Side-chain swaps in a minibinder against an SprT-like protein

The surface that this binder covered on the SprT-like protein from Bacillales was made of short strands and their neighbouring loops, with aromatic side chains set among many arginines. The binder was a 92-residue miniprotein. Every structure here was predicted, and every binding outcome was inferred from those predictions rather than measured.

Target sequence: MENAELQALMESVSVEYFGKSFSHQARFNARLRTTGGRYLLRSHDIEMNPKYLSTFGKAEFIQIMKHELCHYHLHLENRGYKHRDADFRNLLREVGAPRFCKPIEMEKNLHGYACKKCGTSFMRQRKMNVSRYRCGRCGGKLVYSGQKKGMQASFNEK

Starting binder: MSDAELLKRALNLALENPGTIIIGEINGEMLDFEYDADTGIIEIYKDPEDYPLFIIDLENKTYESEPGLKTKTKKQLIKEYKELVKRYAEEQ

Computed backbone of the complex, before any changes:
């Protein structure tokens, strides 16, 4: 799905569930880590996490779009748009938007190392200078074993 | 080997190798241990570019702890600190 299709979908969801036009920009932001989307207070734009769409599918993705549109419409109408505000919670119920989204496990590129003496493996986000390190199990020297994909549980946005 | 024994071993390896960084996984956290023999200070950190999460001062017999270390690991570090200070005093 490209940004143009995302825009059309956001506009369609806004009319269908809110009876109101979405007049700003919707775009993907691949830098979103754990959230499915966010509403930007200054621009009134909505950013969506493409990983959420690829992980959970379109039906779940639309539920998150409804959530962000609750922020959007209430904020533009000068009503309570924050998660704990009664207006926001009431609008969520009215449109059937979730208060919580499913967690995303974030894929991270990690650097792997192994102890030459005992074989113990170590993983680090930042590359180490192995000449400064020794294994905490046996004191052996380390070797770099390359980049590896790791998984880290995401924190849910409401 | 238990995480408590691994922690003890990592600290001893740091003391045996001043200026060398010892890496160990303790209670699911990847930690670095570094001893400076000139100051008598052991630093424990997750990232060498960040402030240490736990600092042991063997000469002054103090320790400091920062948020971001698991409570279980902090308790184990305090236990090991007490043993290290006692041993250091006996070796004087």
């Amino acid at each position: 799905m490209e940004n143009a299709e995302l825009q059309a979908l956001m506009e369609s969801v806004s009319v269908e569930y809110f009876g109101k036009s979405f007049s700003h920009q919707a775009r993907f932001n691949a830098r979103l880590r754990t959230t499915g989307g966010r509403y930007l207070l200054r621009s009134h734009d909505i950013e969506m996490n493409p990983k959420y769409l690829s992980t959970f599918g379109k039906a779940e993705f639309i539920q998150i779009m409804k959530h962000e549109l609750c922020h959007y419409h209430l904020h533009l109408e000068n009503r309570g748009y924050k998660h704990r505000d009664a207006d926001f919670r009431n609008l969520l119920r009215e449109v059937g938007a979730p208060r919580f989204c499913k967690p995303i496990e974030m894929e991270k590129n990690l650097h792997g190392y192994a102890c030459k003496k005992c074989g113990t493996s170590f993983m680090r986000q930042r590359k180490m200078n192995v000449s400064r390190y020794r294994c905490g199990r046996c004191g052996g020297k380390l070797v770099y074993s390359g980049q590896k994909k790791g998984m880290q549980a995401s924190f849910n946005e409401k | 080997m238990s995480d408590a024994e691994l922690l003890k071993r990592a600290l001893n390896l740091a003391l045996e190798n001043p200026g060398t960084i010892i890496i160990g996984e303790i209670n699911g956290e990847m930690l670095d241990f570094e001893y400076d023999a000139d100051t008598g200070i052991i630093e424990i950190y997750k990232d060498p570019e960040d402030y240490p999460l736990f600092i042991i001062d063997l000469e002054n017999k103090t320790y400091e702890s920062e948020p971001g270390l698991k409570t279980k690991t902090k308790k184990q570090l305090i236990k090991e600190y007490k043993e290290l200070v006692k041993r250091y005093a006996e070796e004087q």

The binder's first strand, through I21 and I23, paired backbone to backbone with target R132, R134 and G136. On its second strand, M30 lay against target F122, while D32 and E34 formed salt bridges with target R124 and R132, respectively. Its first helix covered the target loop from G136 to G139, and its loop residues D47 and E49 paired with target R126. This design was the initial baseline, and a variant replaced the baseline only by scoring above it.

The swaps M30S and D32E, both on the second strand, brought a large predicted loss. Binder M30 had covered target F122, and D32 had engaged target R124 and Y133. The variant could not be placed reliably on the target, so its contacts were unknown. Losing a greasy side chain, lengthening the acid, or both could have been responsible.

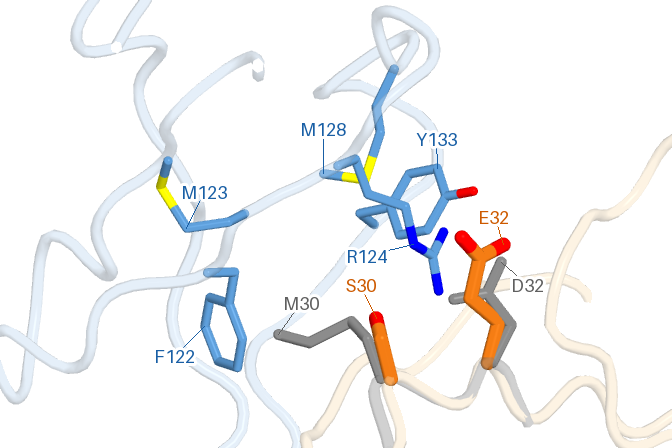
M30S and D32E laid onto the earlier pose near target F122, R124 and Y133, with old side chains gray, new ones orange and target residues blue. These views use one predicted model apiece and draw its polar contacts as dashes; the text counts only contacts that most of the models share.

Combining D32E with the loop swap P48G scored below the baseline. Binder E32 kept the salt bridge to target R124 and the hydrogen bond to Y133, and position 48 only grazed the target before and after. However, the binder shifted, and its D47 lost the salt bridge to target R126. Either the longer acid or a looser loop may have disturbed the fit.

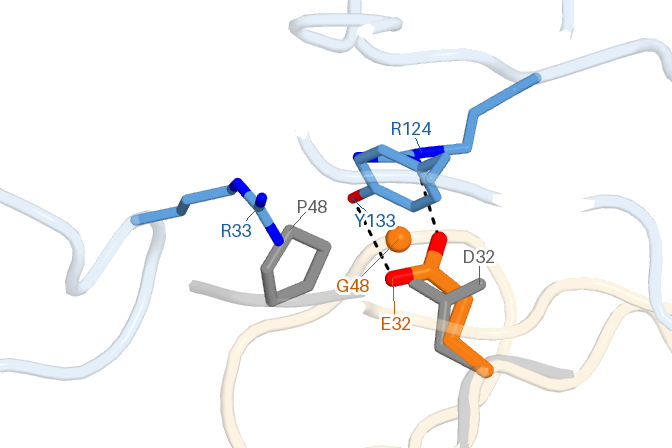
D32E and P48G, with target R33, R124 and Y133.

On the first strand, I21D was predicted to impair binding. Aspartate preserved the backbone hydrogen bonds to target R132 and R134 and still met Y133, but the packing against R132 disappeared as the pose moved. An acid can look attractive beside an arginine, yet this position seemed to prefer a nonpolar group that could lie along the arginine's carbon chain.

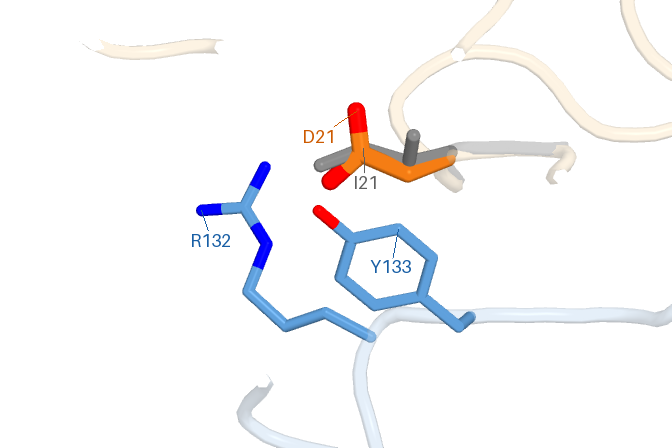
I21D beside target R132 and Y133.

A variant carrying I21L and the loop swap K70R scored above the baseline and replaced it. Like isoleucine, binder L21 rested on target R132 and Y133 and maintained the strand pairing. Neither lysine nor arginine at binder position 70 had a lasting contact. Leucine's different branching may have fitted better, but the contacts did not explain the gain, and neither swap was tested alone.

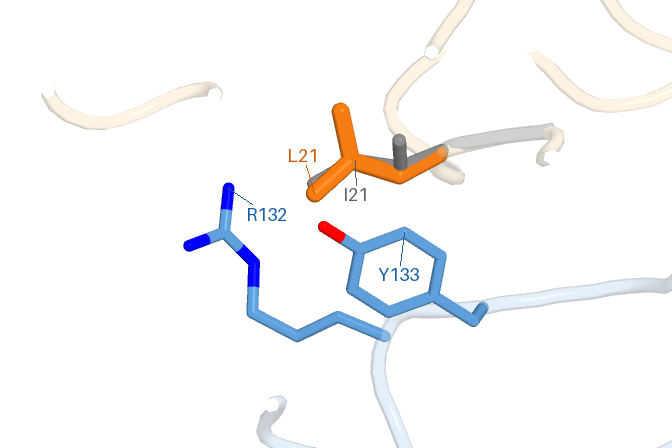
I21L beside target R132 and Y133.

T20Y, just before the first strand, left predicted binding about the same and was not kept. Threonine had leaned on target Y133 and R134, whereas tyrosine, in a shifted pose, lay against R132 and R134 and hydrogen-bonded to the latter. The larger side chain apparently traded one set of contacts for another of similar worth.

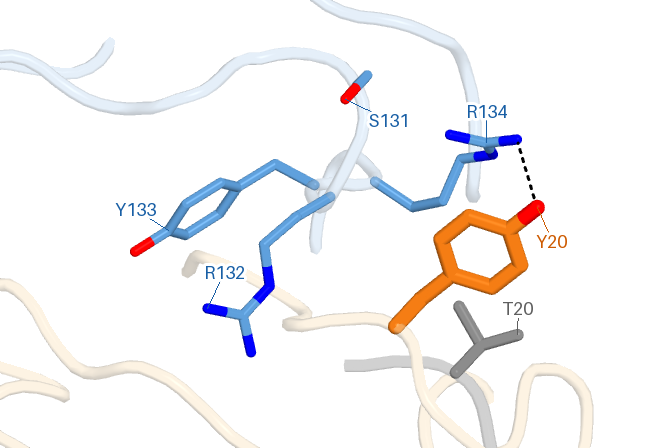
T20Y with target S131, R132, Y133 and R134.

The loop swap Y51H scored level with the baseline, so tyrosine stayed. In the baseline model it had hydrogen-bonded to target H67, H71 and H83 and reached F88, L92 and R99. Histidine held none of these, although the binder moved and its D50 gained a hydrogen bond to target T34. The tyrosine's contacts were perhaps worth less than they looked.

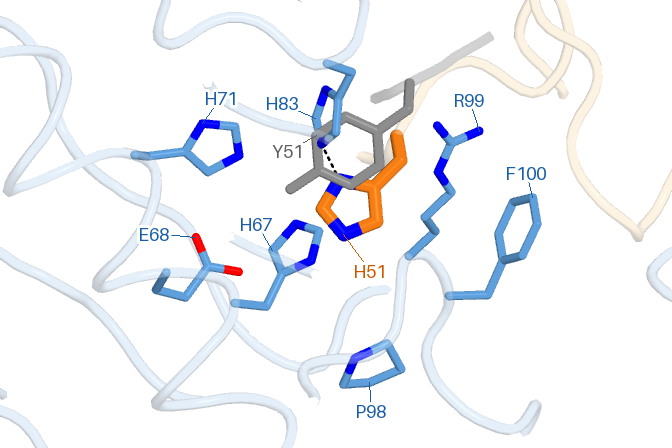
Y51H with target residues including H67, H71, H83 and R99.

In the first helix, D3S produced neither a predicted gain nor a loss and was set aside. Neither side chain engaged the target consistently, which probably explained the tolerance, even though the pose shifted.

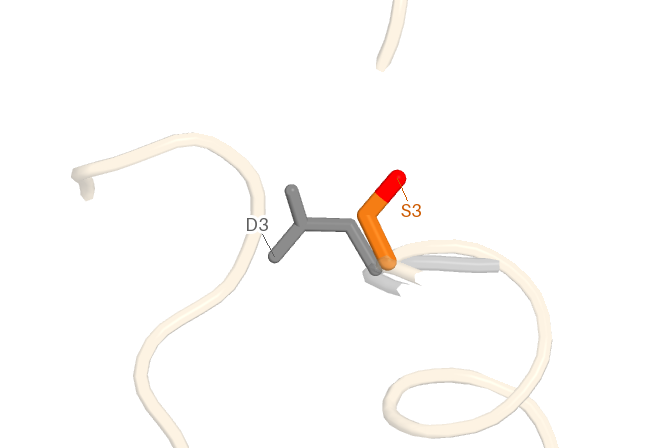
D3S, with no target residue near enough to draw.

Together, E25D on the first strand and L53I on the fourth made no appreciable difference, and the baseline stood. Either acid only brushed target F122. Binder L53 had rested on target F100, a contact isoleucine did not keep, and binder I23 lost its packing on target R124. Those particular contacts appeared to be expendable.

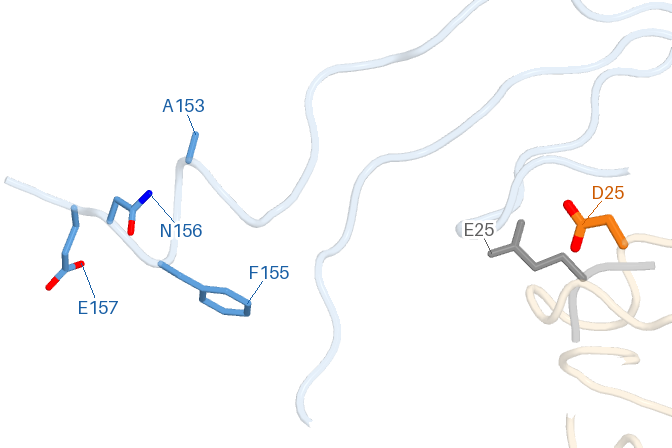
E25D with target A153, F155, N156 and E157.

The helix swap A10S scored on a par with the baseline and was not adopted. Alanine had scarcely reached target G136, while serine hydrogen-bonded to its backbone. A hydroxyl must give up bonds to water to make such a contact, which may have cancelled the benefit.

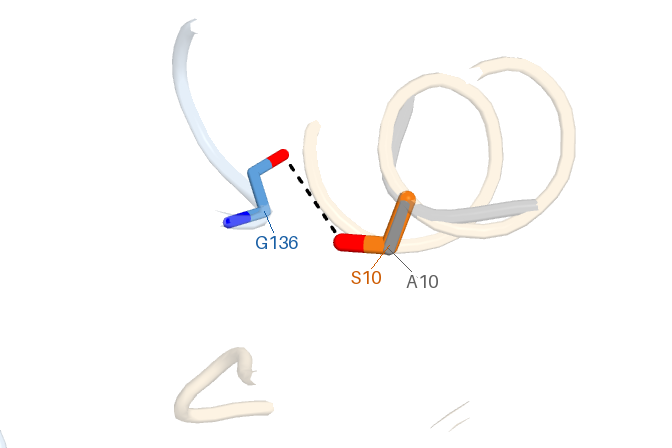
A10S next to target G136.

With E49K in a loop and E64Q on the fifth strand, predicted binding was essentially unchanged, and neither swap was retained. Binder E49 had lain against target R126 in this baseline, and lysine only skimmed it. Glutamine gave up the salt bridge from binder E64 to target R99. The pose moved, and the even result suggested that neither acid was essential.

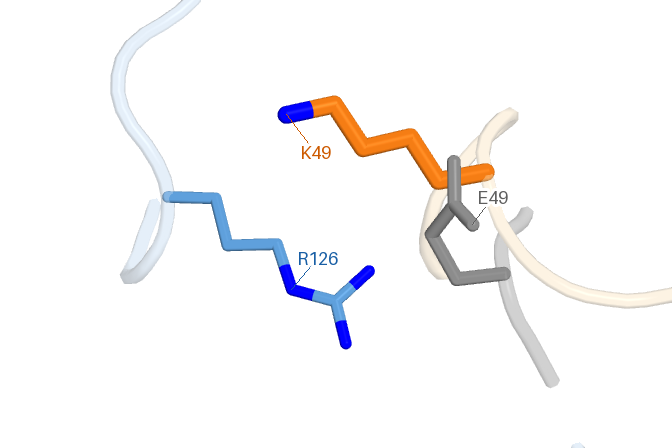
E49K near target R126.

Y45Q, on the third strand, gave a predicted gain and entered the baseline. Tyrosine had hydrogen-bonded to target R84, whereas glutamine had no persistent partner. The binder shifted, and its L53 came away from target F100. Removing the bulky ring may have allowed a more comfortable pose, but the contacts alone did not account for the improvement.

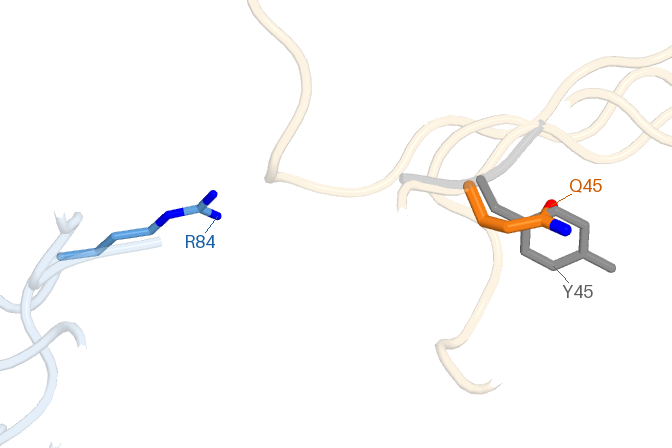
Y45Q near target R84.

The loop swap E49A was predicted to improve binding and was carried forward. In the current baseline, glutamate had formed a salt bridge with target R126; alanine instead hydrogen-bonded to that residue through its own backbone. Nearby, binder D47 gained packing against target R124 and Q125 and a hydrogen bond to the Q125 backbone. A closer fit of the whole loop seemed to outweigh the lost charge pair and the loss of binder T20's contact with target Y133.

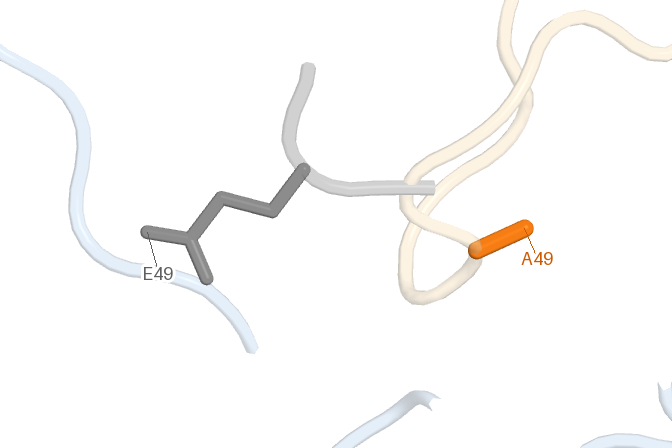
E49A, with no target residue within drawing range.

At the same position, A49G scored below the new baseline. Glycine lost the backbone hydrogen bond to target R126, and binder D47 gave up its newly won contacts with target R124 and Q125. Contacts gained elsewhere did not compensate. Because glycine allows a backbone much more freedom, alanine's methyl group may have helped hold the loop in a useful shape.

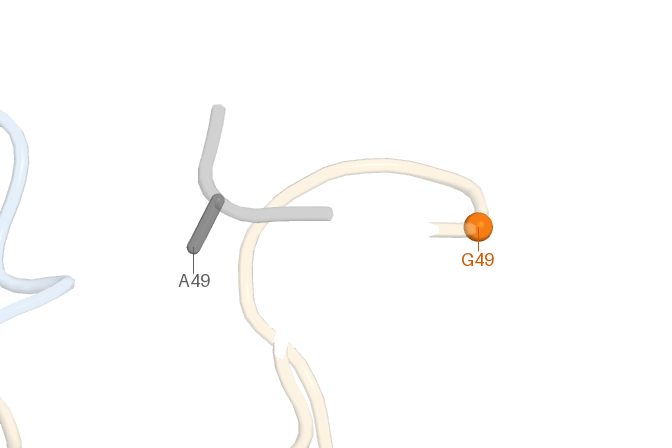
A49G, shown without any target residue.

E43Y on the third strand and S65D on the fifth were neutral as a pair, leaving the baseline in place. Tyrosine abandoned the salt bridge from binder E43 to target R84, and aspartate lost serine's faint touch on target R99. Binder P67 also left target F100. These outlying contacts apparently contributed little, and adding an acid near an arginine did not guarantee a salt bridge.

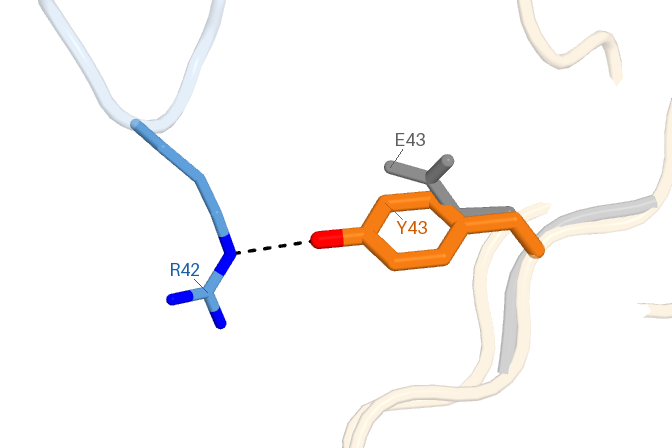
E43Y with target R42.

The charge reversals R9E, in the first helix, and E66K, on the fifth strand, led to a predicted loss. Binder R9 had lain along target R137 and hydrogen-bonded to its backbone, but glutamate hardly reached that loop. Binder E66 had formed a salt bridge with target R99, while lysine made no stable contact. Each swap removed a plausible anchor, so the cost could not be assigned to either.

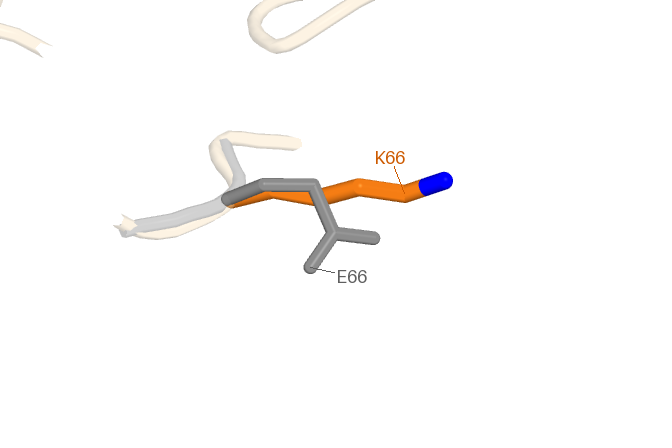
E66K, with no target residue close enough to appear.

The adjacent first-strand swaps I22W and I23T scored far below the baseline. Binder I22 had only glanced off the target, whereas tryptophan pressed against target R134, G136 and G139. Threonine kept the strand pairing and the contacts with target F122, M128 and Y133, but met R124 with a hydrogen bond in place of packing. Binder L13 and P67 lost contact with target G139 and F100, respectively. Crowding by tryptophan, a polar group in a largely nonpolar patch, or both could have caused the drop.

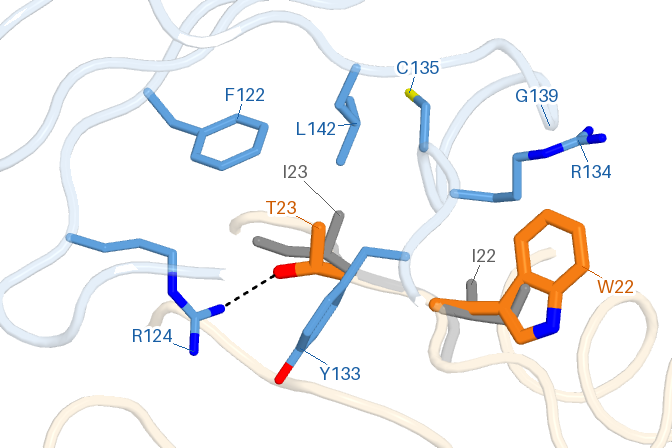
I22W and I23T among target residues including F122, R124, Y133, R134 and G139.

Pairing E25L on the first strand with D50A in a loop was predicted to impair binding. Leucine, like glutamate, only brushed target F122, and alanine lost aspartate's marginal contact with target R126. The clearer change was indirect: the pose shifted, and binder D47 let go of target R124 and Q125. D50 may have supported that loop, although its swap was not tested separately.

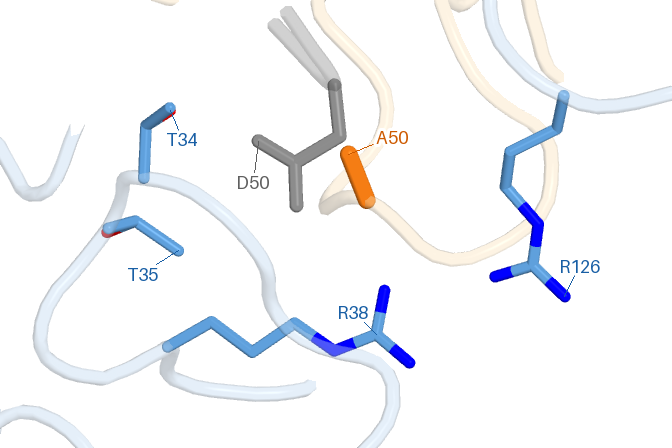
D50A with target T34, T35, R38 and R126.

The best design overall was therefore the baseline reached with E49A. It carried I21L, Y45Q, E49A and K70R, scored far above the starting binder, and had a confidently predicted interface.

Final binder: MSDAELLKRALNLALENPGTLIIGEINGEMLDFEYDADTGIIEIQKDPADYPLFIIDLENKTYESEPGLRTKTKKQLIKEYKELVKRYAEEQ

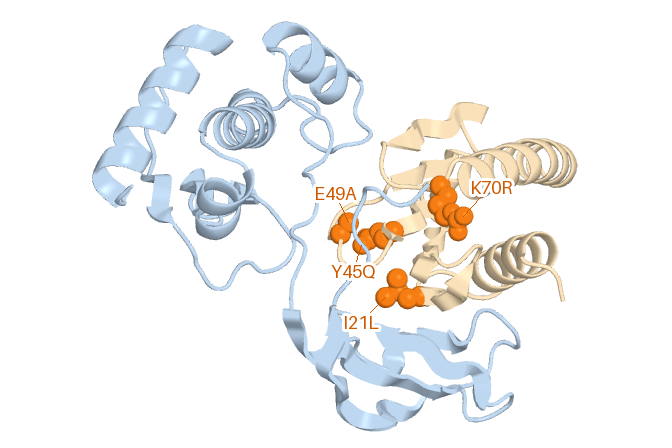
The final complex, with the target pale blue, the binder pale orange and the side chains changed from the start as orange spheres.

Against this target, the predictions favored a binder strand paired with the backbone of target R132, R134 and G136, carrying aliphatic side chains: leucine at binder position 21 against target R132 and Y133, and isoleucine at 23 against target F122, R124, M128 and Y133. Around that core, the best design kept binder M30 on target F122, the short acid D32 at target R124 and Y133, binder E34 at target R132, binder R9 along target R137 and binder E66 at target R99. Support for these was less direct, since they were changed only in paired swaps or, for E34, never. Single swaps favored glutamine over tyrosine at binder position 45 and alanine at 49, where the loop settled against target R124 to R126.

The predictions disfavored an acid at binder position 21 and glycine at 49. They also went against the pairs that combined bulk at 22 with polarity at 23, reversed the charges at 9 and 66, lengthened the acid at 32 alongside another swap, or removed the acids at 25 and 50. Despite the target's many arginines, an individual salt bridge or extra hydrogen bond often mattered little, and predicted binding seemed to depend more on a well-packed strand and a well-seated loop.